The target is a bacterial protein of the tartrate dehydratase beta subunit/fumarate hydratase class I family, possibly a single domain of it: MTEQRRLSLPLNRDELKTLAMGDACLLTGTMYMLRDAGHIRLLAELHEQGSLPYGLDGQAIFYAGPTPPSAGRPFGAVGPTTASRMDFAAPELYHAGIAATLGKGVRSDEVRQACIDTGSVYFVTTGGAAALLAKCVTSGEVVAYDDLGTEALRRIEVVDFPAFVGIDTAGACIYD

The starting binder is a nanobody (VHH): EVQLVESGGGLVQAGGSLRLSCVASGISSGLYFMAWYRQPPGNERDWVATILLDELDYADSVKGRFTVSRDNAKNTLYLQMNSLEPEDTATYYCWDEIREIWGQGTLVTVSS

Structure prediction before any mutation:
Amino acid sequence: MTEQRRLSLPLNRDELKTLAMGDACLLTGTMYMLRDAGHIRLLAELHEQGSLPYGLDGQAIFYAGPTPPSAGRPFGAVGPTTASRMDFAAPELYHAGIAATLGKGVRSDEVRQACIDTGSVYFVTTGGAAALLAKCVTSGEVVAYDDLGTEALRRIEVVDFPAFVGIDTAGACIYD
Amino acid sequence: EVQLVESGGGLVQAGGSLRLSCVASGISSGLYFMAWYRQPPGNERDWVATILLDELDYADSVKGRFTVSRDNAKNTLYLQMNSLEPEDTATYYCWDEIREIWGQGTLVTVSS
Repeated sequence: MTEQRRLSLPLNRDELKTLAMGDACLLTGTMYMLRDAGHIRLLAELHEQGSLPYGLDGQAIFYAGPTPPSAGRPFGAVGPTTASRMDFAAPELYHAGIAATLGKGVRSDEVRQACIDTGSVYFVTTGGAAALLAKCVTSGEVVAYDDLGTEALRRIEVVDFPAFVGIDTAGACIYD
Repeated sequence: EVQLVESGGGLVQAGGSLRLSCVASGISSGLYFMAWYRQPPGNERDWVATILLDELDYADSVKGRFTVSRDNAKNTLYLQMNSLEPEDTATYYCWDEIREIWGQGTLVTVSS
């Protein structure tokens, strides 16, 4: 029987190595939200600067865009988008220092290899419970790309945010 | 290969109760990220309930009447349905949020 794992963000590489494909996790701490258009901007800055901007080194990117605030919460609903849409960017971002990504669905072989090469993970979470995920988000702020609206880079704080290890640092994949 | 098989559907009078089961095979990690949906005749599938680790969430139309539970030792997800109404008539499906797999469905008919 697999027990739930409570993890503090950001996760260092030693902690990431302890995660196995199929682990159910509750994440607490800081992570970042970024979607399709935001990834194009982030890659351009990475290429120009040679390193991750905005303090992203060692951080997690959640592939999501929030709805407007509701009921005193920072976001009304927060659901992942299809992770494979970010596969054009993810291998390079992992190699530049991103420790984890969160989304839904399958990833490319290049993403799996990047997880192996860098000792990083891919977490899967659910789009079907976006309102429930929103309850786990305690704060959020735009840190870059404000003109992109819901696709802006956001720093968020989460408490007991549910996630499932989809690809571990050994490259074991839940979709195989 | 992961497979989900629902059972427990049938004909019941309004005000009655049913307990649906969804037996999973090929899963070793536990049933932590699961949901129930239903498809009324001639309509699209509607979300009913979600179990996400220890958190439960329900559609407004079923709150207080339906309860989701799981038994990881039996690889089974349950939906306890009480105080059934004719509007609850539908084919009920379990859904694995992680693997994005549907079960075959079990028909529930609530007569007035």

The site centers on target strands carrying Ala24, Leu26, Val124, Pro162 and Phe164. Around this nonpolar patch lie a helix bearing Leu132 and loops bearing Gln4, Thr126, Ile174 and Tyr175. All three of the binder's CDR loops reach the site. Residues are numbered sequentially along each chain, without an antibody numbering scheme.

All structures and outcomes here are computed predictions, and none comes from an experiment. Each variant is made from the best design so far, the incumbent, and compared with it.

## Variant 1: F33L/T50N/L53A

In the starting binder, Phe33 of CDR1 rests against target Pro162, Ala163 and Phe164. In CDR2, Thr50 meets target Ala129, and Leu53 meets Gln4, Ala24, Leu26 and Pro162.

The variant ranks worse and is dropped. It cannot be placed reliably on the target, so its contacts are unknown. Shrinking two nonpolar side chains may leave the central patch poorly covered.

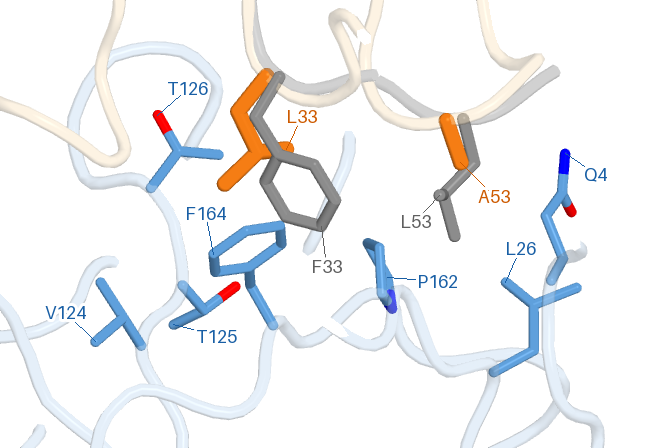
L53A and F33L, overlaid on the earlier pose near target Leu26, Pro162 and Phe164, with old side chains gray, new ones orange and target residues blue. The close-ups each come from a single predicted structure, whose polar contacts are dashed; the text counts only contacts that most of the models share.

## Variant 2: Y32W

Binder Tyr32, in CDR1, touches target Ala24 and hydrogen bonds to the backbone of Thr2.

Tryptophan is predicted to be advantageous, and this variant becomes the incumbent. Trp32 loses the hydrogen bond but lies against target Gln4 as well as Ala24. Its broader ring probably covers enough surface to repay the loss.

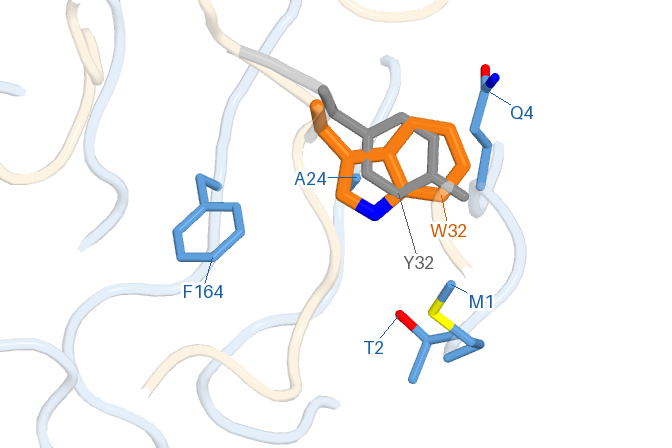
Y32W beside target Thr2, Gln4 and Ala24.

## Variant 3: L53M

In the incumbent, Leu53 contacts target Gln4, Leu26 and Pro162.

With methionine the modelled interaction gets stronger, and L53M is kept. Met53 retains those partners and adds target Ala24 and Cys25, while binder Ile98 picks up Thr125. A flexible, unbranched chain may follow the strand surface more closely than leucine can.

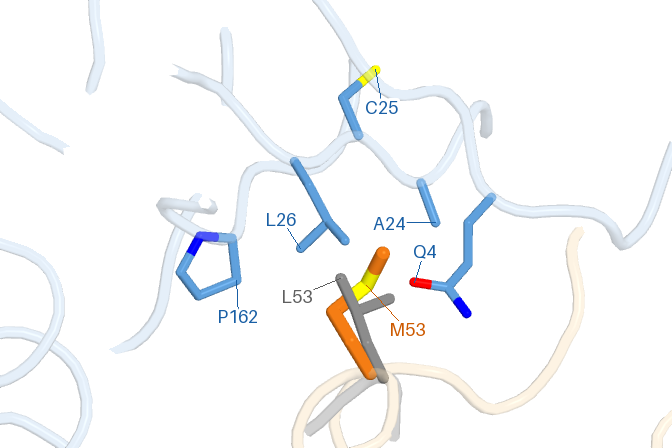
L53M with target Gln4, Ala24, Cys25, Leu26 and Pro162.

## Variant 4: F33Y/I98V

Binder Phe33 touches target Thr126 and the stretch from Pro162 to Phe164. Ile98, in CDR3, sits against target Val124, Thr125 and Phe164, and its backbone hydrogen bonds to Tyr175.

The pair ranks about level with the incumbent, which stays. Tyr33 retains Thr126 and Phe164, Val98 retains only Phe164, and binder Glu97 loses its hydrogen bond to Thr126. Gains elsewhere may compensate: binder Leu52 and Met53 reach Phe164, and Ser29 bonds to the backbone of target Gly22.

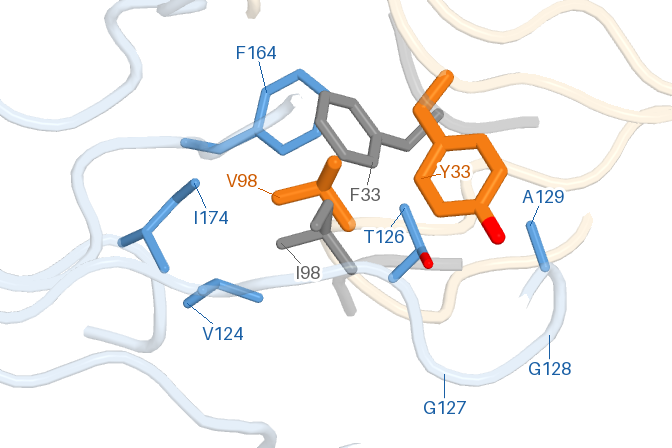
F33Y and I98V near target Val124, Thr126 and Phe164.

## Variant 5: E97S

Glu97, in the binder's CDR3, leans on target Thr126 and hydrogen bonds to it.

Serine is predicted to be tolerated, but brings no gain and is not adopted. It still touches Thr126, without the bond. That bond seems to be worth little, perhaps because water satisfies these polar groups equally well.

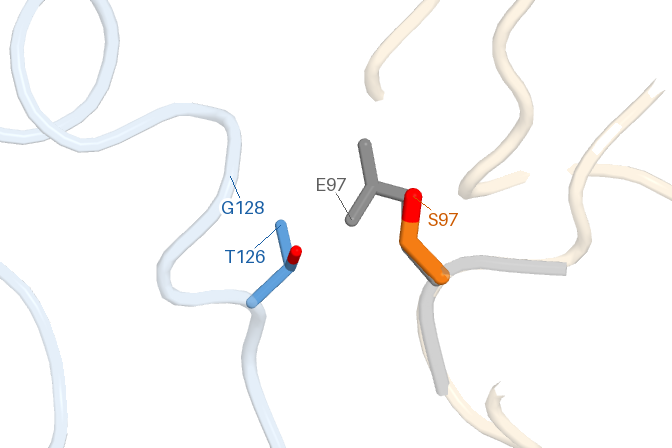
E97S beside target Thr126 and Gly128.

## Variant 6: S28P/E55M

Binder Ser28, in CDR1, only grazes target Thr2, and Glu55, in CDR2, has no consistent partner.

This variant ranks higher, and both substitutions are carried forward. Pro28 remains peripheral, whereas Met55 reaches target Leu132, Cys136 and Pro162. New nonpolar contact between helix and strand is a plausible reason, though proline might also stiffen CDR1, and neither change is tested alone.

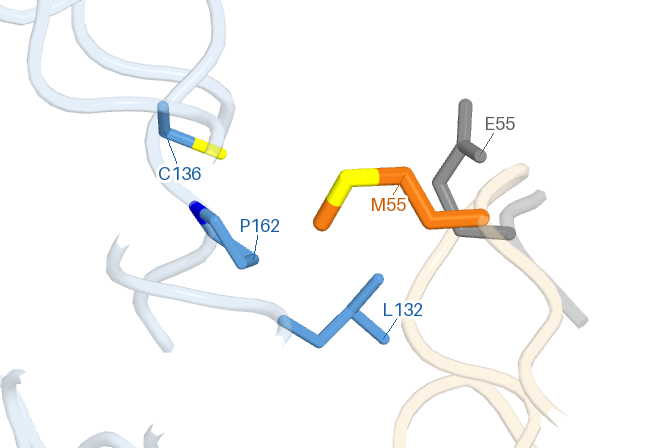
E55M with target Leu132, Cys136 and Pro162.

## Variant 7: P28E/L56E/I98R

Binder Pro28 and Leu56 make only glancing contact, with target Thr2 and Leu132 respectively. Ile98 lies against target Val124, Thr125 and Phe164.

The combination is predicted to be severely damaging and is discarded. Both glutamates stay at the margin. Arg98 leaves Val124 and Thr125, touches Phe164 and Ile174, and bonds to the backbone of target Gly22. Binder Ser29 loses its contacts, and Asp54 its hydrogen bond to target Gln4. Charge on a nonpolar patch is likely costly, but all three substitutions may contribute.

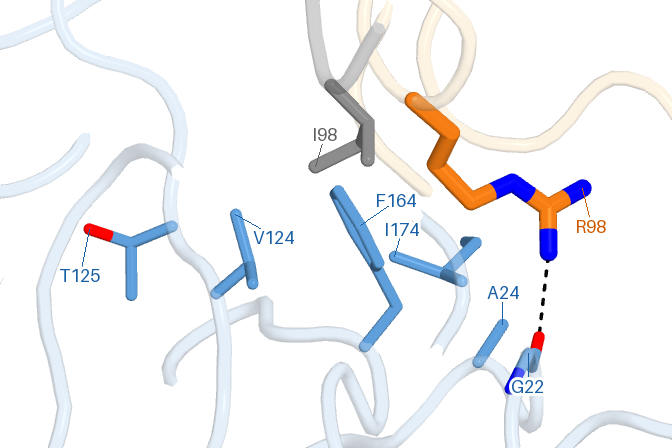
I98R among target Gly22, Val124, Phe164 and Ile174.

## Variant 8: S29T

Ser29, in the binder's CDR1, meets target Gly22 and Phe164.

The ranking is essentially unchanged, so the incumbent stands. Thr29 has the same partners, while binder Ile98 slips away from target Thr125. The extra methyl group apparently fits without adding anything useful.

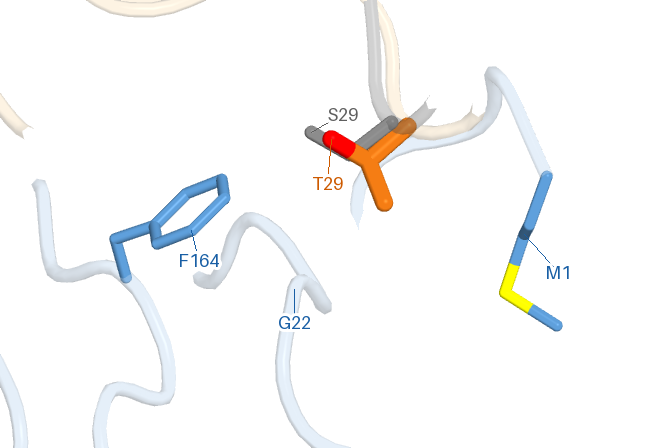
S29T near target Met1, Gly22 and Phe164.

## Variant 9: L52F/D54Q/D57Y

All three positions are in CDR2. Leu52 contacts target Thr126, Leu132 and Pro162, Asp54 hydrogen bonds to target Gln4, and Asp57 touches Leu132.

The modelled interaction gets much weaker, and nothing is kept. The binder shifts, placing Phe52 over the strands around target Ala24, Leu26 and Phe164. Gln54 only brushes Gln4, Tyr57 stays by Leu132, and binder Ser29 and Trp32 lose contacts. The ring at 52 may be too bulky for leucine's place, although its effect is not isolated.

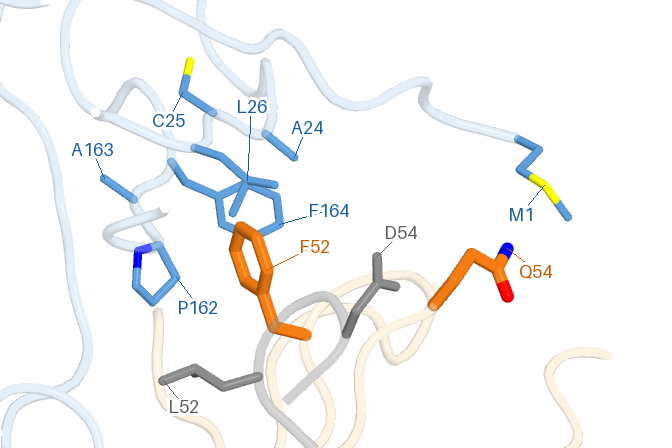
L52F and D54Q with target Ala24, Leu26, Pro162 and Phe164.

## Variant 10: F33L/E97S/I98G

Binder Phe33 covers target Pro162 through Phe164, Glu97 bonds to Thr126, and Ile98 covers Val124, Thr125 and Phe164.

The variant ranks lower and is set aside. Leu33 touches only Phe164, Ser97 bonds to Thr126, and Gly98 offers just a backbone hydrogen bond to target Tyr175. Since E97S alone is tolerated in an earlier incumbent, lost nonpolar bulk at 33 and 98 is the likelier cause.

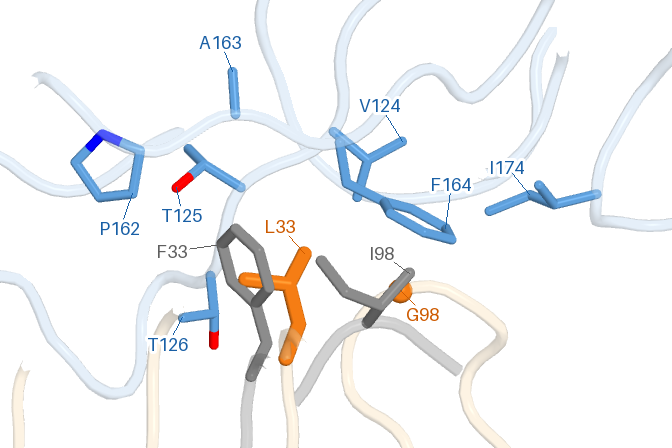
F33L and I98G near target Val124, Thr125, Pro162 and Phe164.

## Variant 11: F33L/L52F/D54E

Binder Phe33 and Leu52 share target Pro162, the former extending to Phe164 and the latter to Thr126 and Leu132. Asp54 bonds to target Gln4.

This set ranks far worse, leaving the incumbent in place. Glu54 preserves the bond, Leu33 loses Pro162 and Ala163, and Phe52 exchanges Leu132 for target Ala129, Leu133 and Phe164. Contacts remain plentiful and do not readily explain so large a drop. Swapping the ring and the branched chain may spoil the fit.

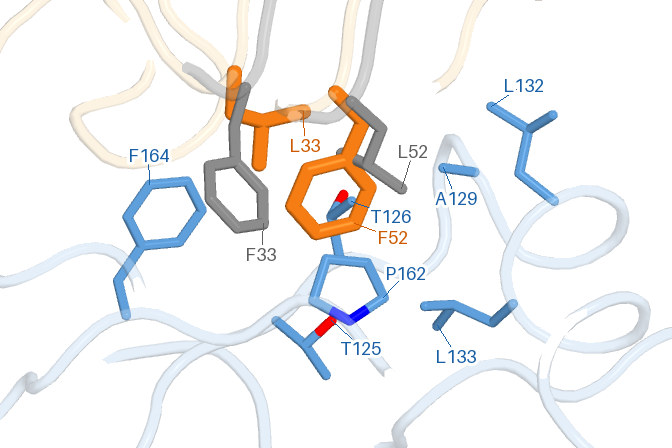
L52F and F33L with target Thr126, Leu132, Pro162 and Phe164.

## Variant 12: L31V

Leu31, in the binder's CDR1, has no lasting contact with the target.

Valine is predicted to be damaging and is not kept. It has no steady partner either, yet binder Phe33 loses target Pro162 and Ala163, and the contacts around Phe164 rearrange. Leu31 may therefore support the shape of the loop from within.

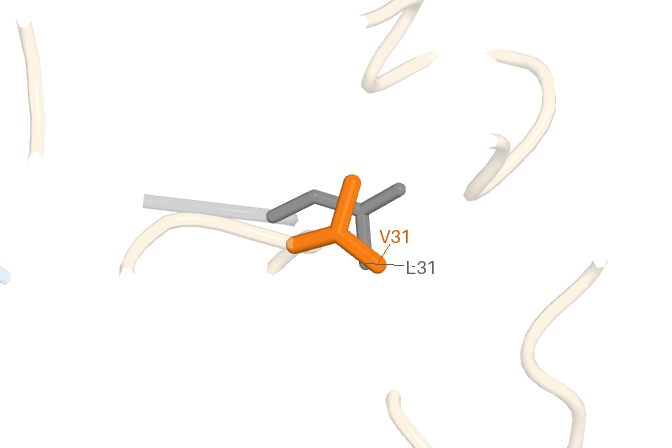
L31V, with no target residue near enough to draw.

## Variant 13: G30F

Binder Gly30, also in CDR1, just brushes target Thr2.

With phenylalanine the design ranks lower, so glycine stays. The ring finds no stable partner, and neighboring Ser29 loses target Gly22 and Phe164. Glycine permits backbone angles that other residues resist, and this loop may need that freedom.

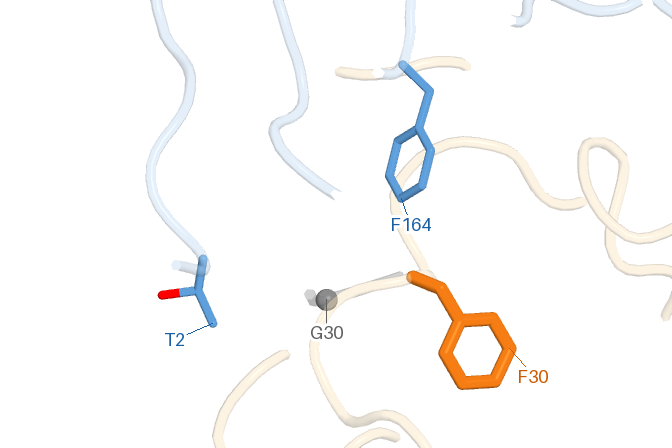
G30F with target Thr2 and Phe164.

## Variant 14: E100R

Glu100, in the binder's CDR3, makes marginal contact with target Lys104.

The modelled interaction gets weaker, and the incumbent remains. Arg100 has no regular partner, and amid rearrangements in CDR1, Phe33 loses target Pro162 and Ala163. Reversing the charge near a lysine could turn attraction into repulsion, though the contacts do not establish this.

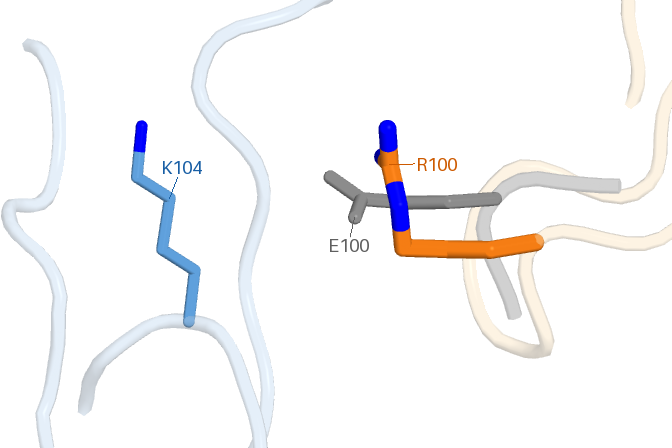
E100R and target Lys104.

## Variant 15: M53F

Binder Met53 spans target Gln4, Ala24, Cys25, Leu26 and Pro162.

Phenylalanine ranks worse, and methionine is retained. Phe53 trades Cys25 for target Phe164, while binder Ser29 loses Phe164 and Phe33 loses Pro162. The rigid ring may displace its neighbors. Together with L53M, this suggests that adaptable shape matters more here than size.

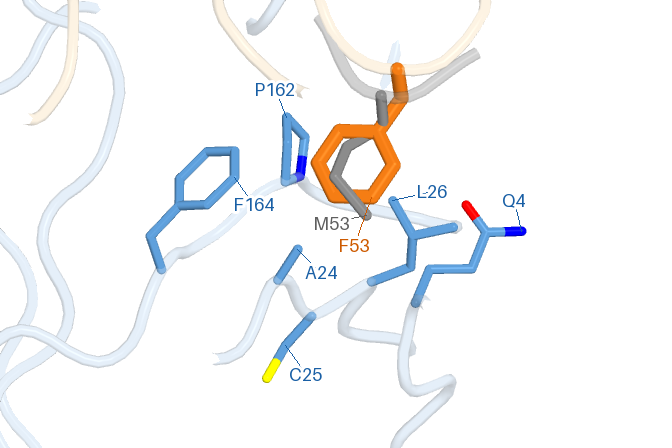
M53F among target Ala24, Cys25, Leu26, Pro162 and Phe164.

## Variant 16: S29T/E97L/R99F

Binder Ser29 contacts target Gly22 and Phe164. In CDR3, Glu97 bonds to target Thr126, and Arg99 scarcely reaches Phe164.

The variant ranks better and becomes the incumbent. Thr29 now meets target Phe164 and Ile174. Leu97 lies against Thr126 and Gly128 and bonds to Thr126 through its own backbone, while Phe99 settles on Ile174 and Tyr175. S29T alone is neutral, so replacing two charged CDR3 residues with nonpolar ones probably helps, but the individual contributions are unresolved.

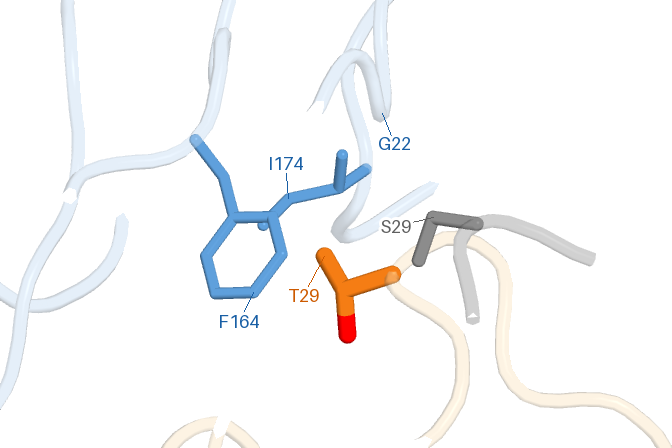
S29T near target Gly22, Phe164 and Ile174, with the previous binder overlaid on the new pose.

## Variant 17: L52S

Binder Leu52 now nestles among target Ala129, Leu132, Leu133 and Pro162.

Serine is predicted to be highly damaging, and leucine stays. Ser52 only skims Leu132 and Pro162, and binder Trp32 and Met53 lose target Phe164. A small polar side chain probably leaves a nonpolar hollow unfilled, loosening the surrounding interface.

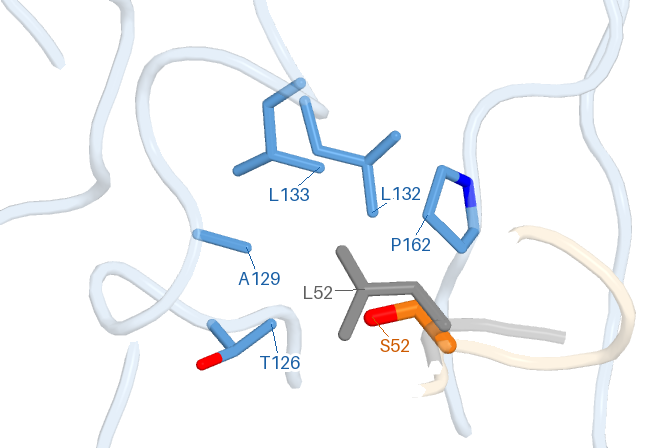
L52S with target Ala129, Leu132, Leu133 and Pro162.

## The resulting design and what the target favors

The best design overall is variant 16, which carries S28P/S29T/Y32W/L53M/E55M/E97L/R99F. It ranks far above the start, and its interface is predicted with confidence.

Its sequence is: EVQLVESGGGLVQAGGSLRLSCVASGIPTGLWFMAWYRQPPGNERDWVATILMDMLDYADSVKGRFTVSRDNAKNTLYLQMNSLEPEDTATYYCWDLIFEIWGQGTLVTVSS

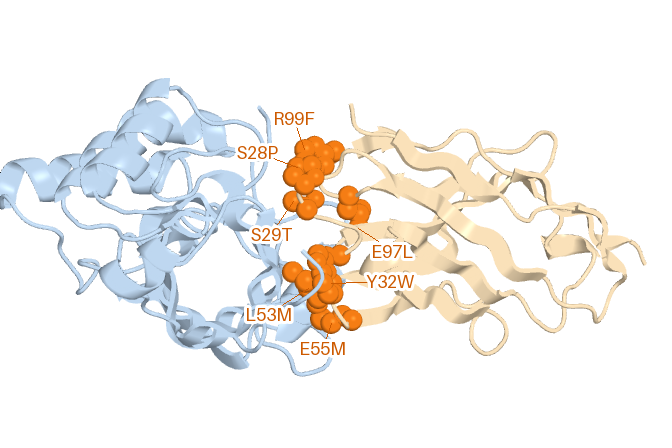
The final complex, with the target pale blue, the binder pale orange and side chains that differ from the start as orange spheres.

The predictions favor a closely fitted nonpolar surface around target Pro162 and Phe164. In CDR2, that means leucine at 52 against the target helix and flexible methionine at 53 over Ala24 and Leu26. In CDR1, it means broad tryptophan at 32 near target Gln4. Single substitutions support each of these choices.

Evidence from combined substitutions is less direct. It favors an aromatic ring at binder position 33, a branched nonpolar residue at 98, methionine at 55 toward target Leu132 and Cys136, and leucine at 97 with phenylalanine at 99 against the target's loops. Binder Asp54 keeps a hydrogen bond to target Gln4, though its value is not tested alone, and position 29 accepts serine or threonine.

The predictions disfavor serine at 52 and phenylalanine at 53, as well as combinations that put phenylalanine at 52, leucine at 33, or arginine or glycine at 98. They also favor keeping binder Gly30, Leu31 and Glu100, which hardly meet the target but where each replacement tried ranks lower.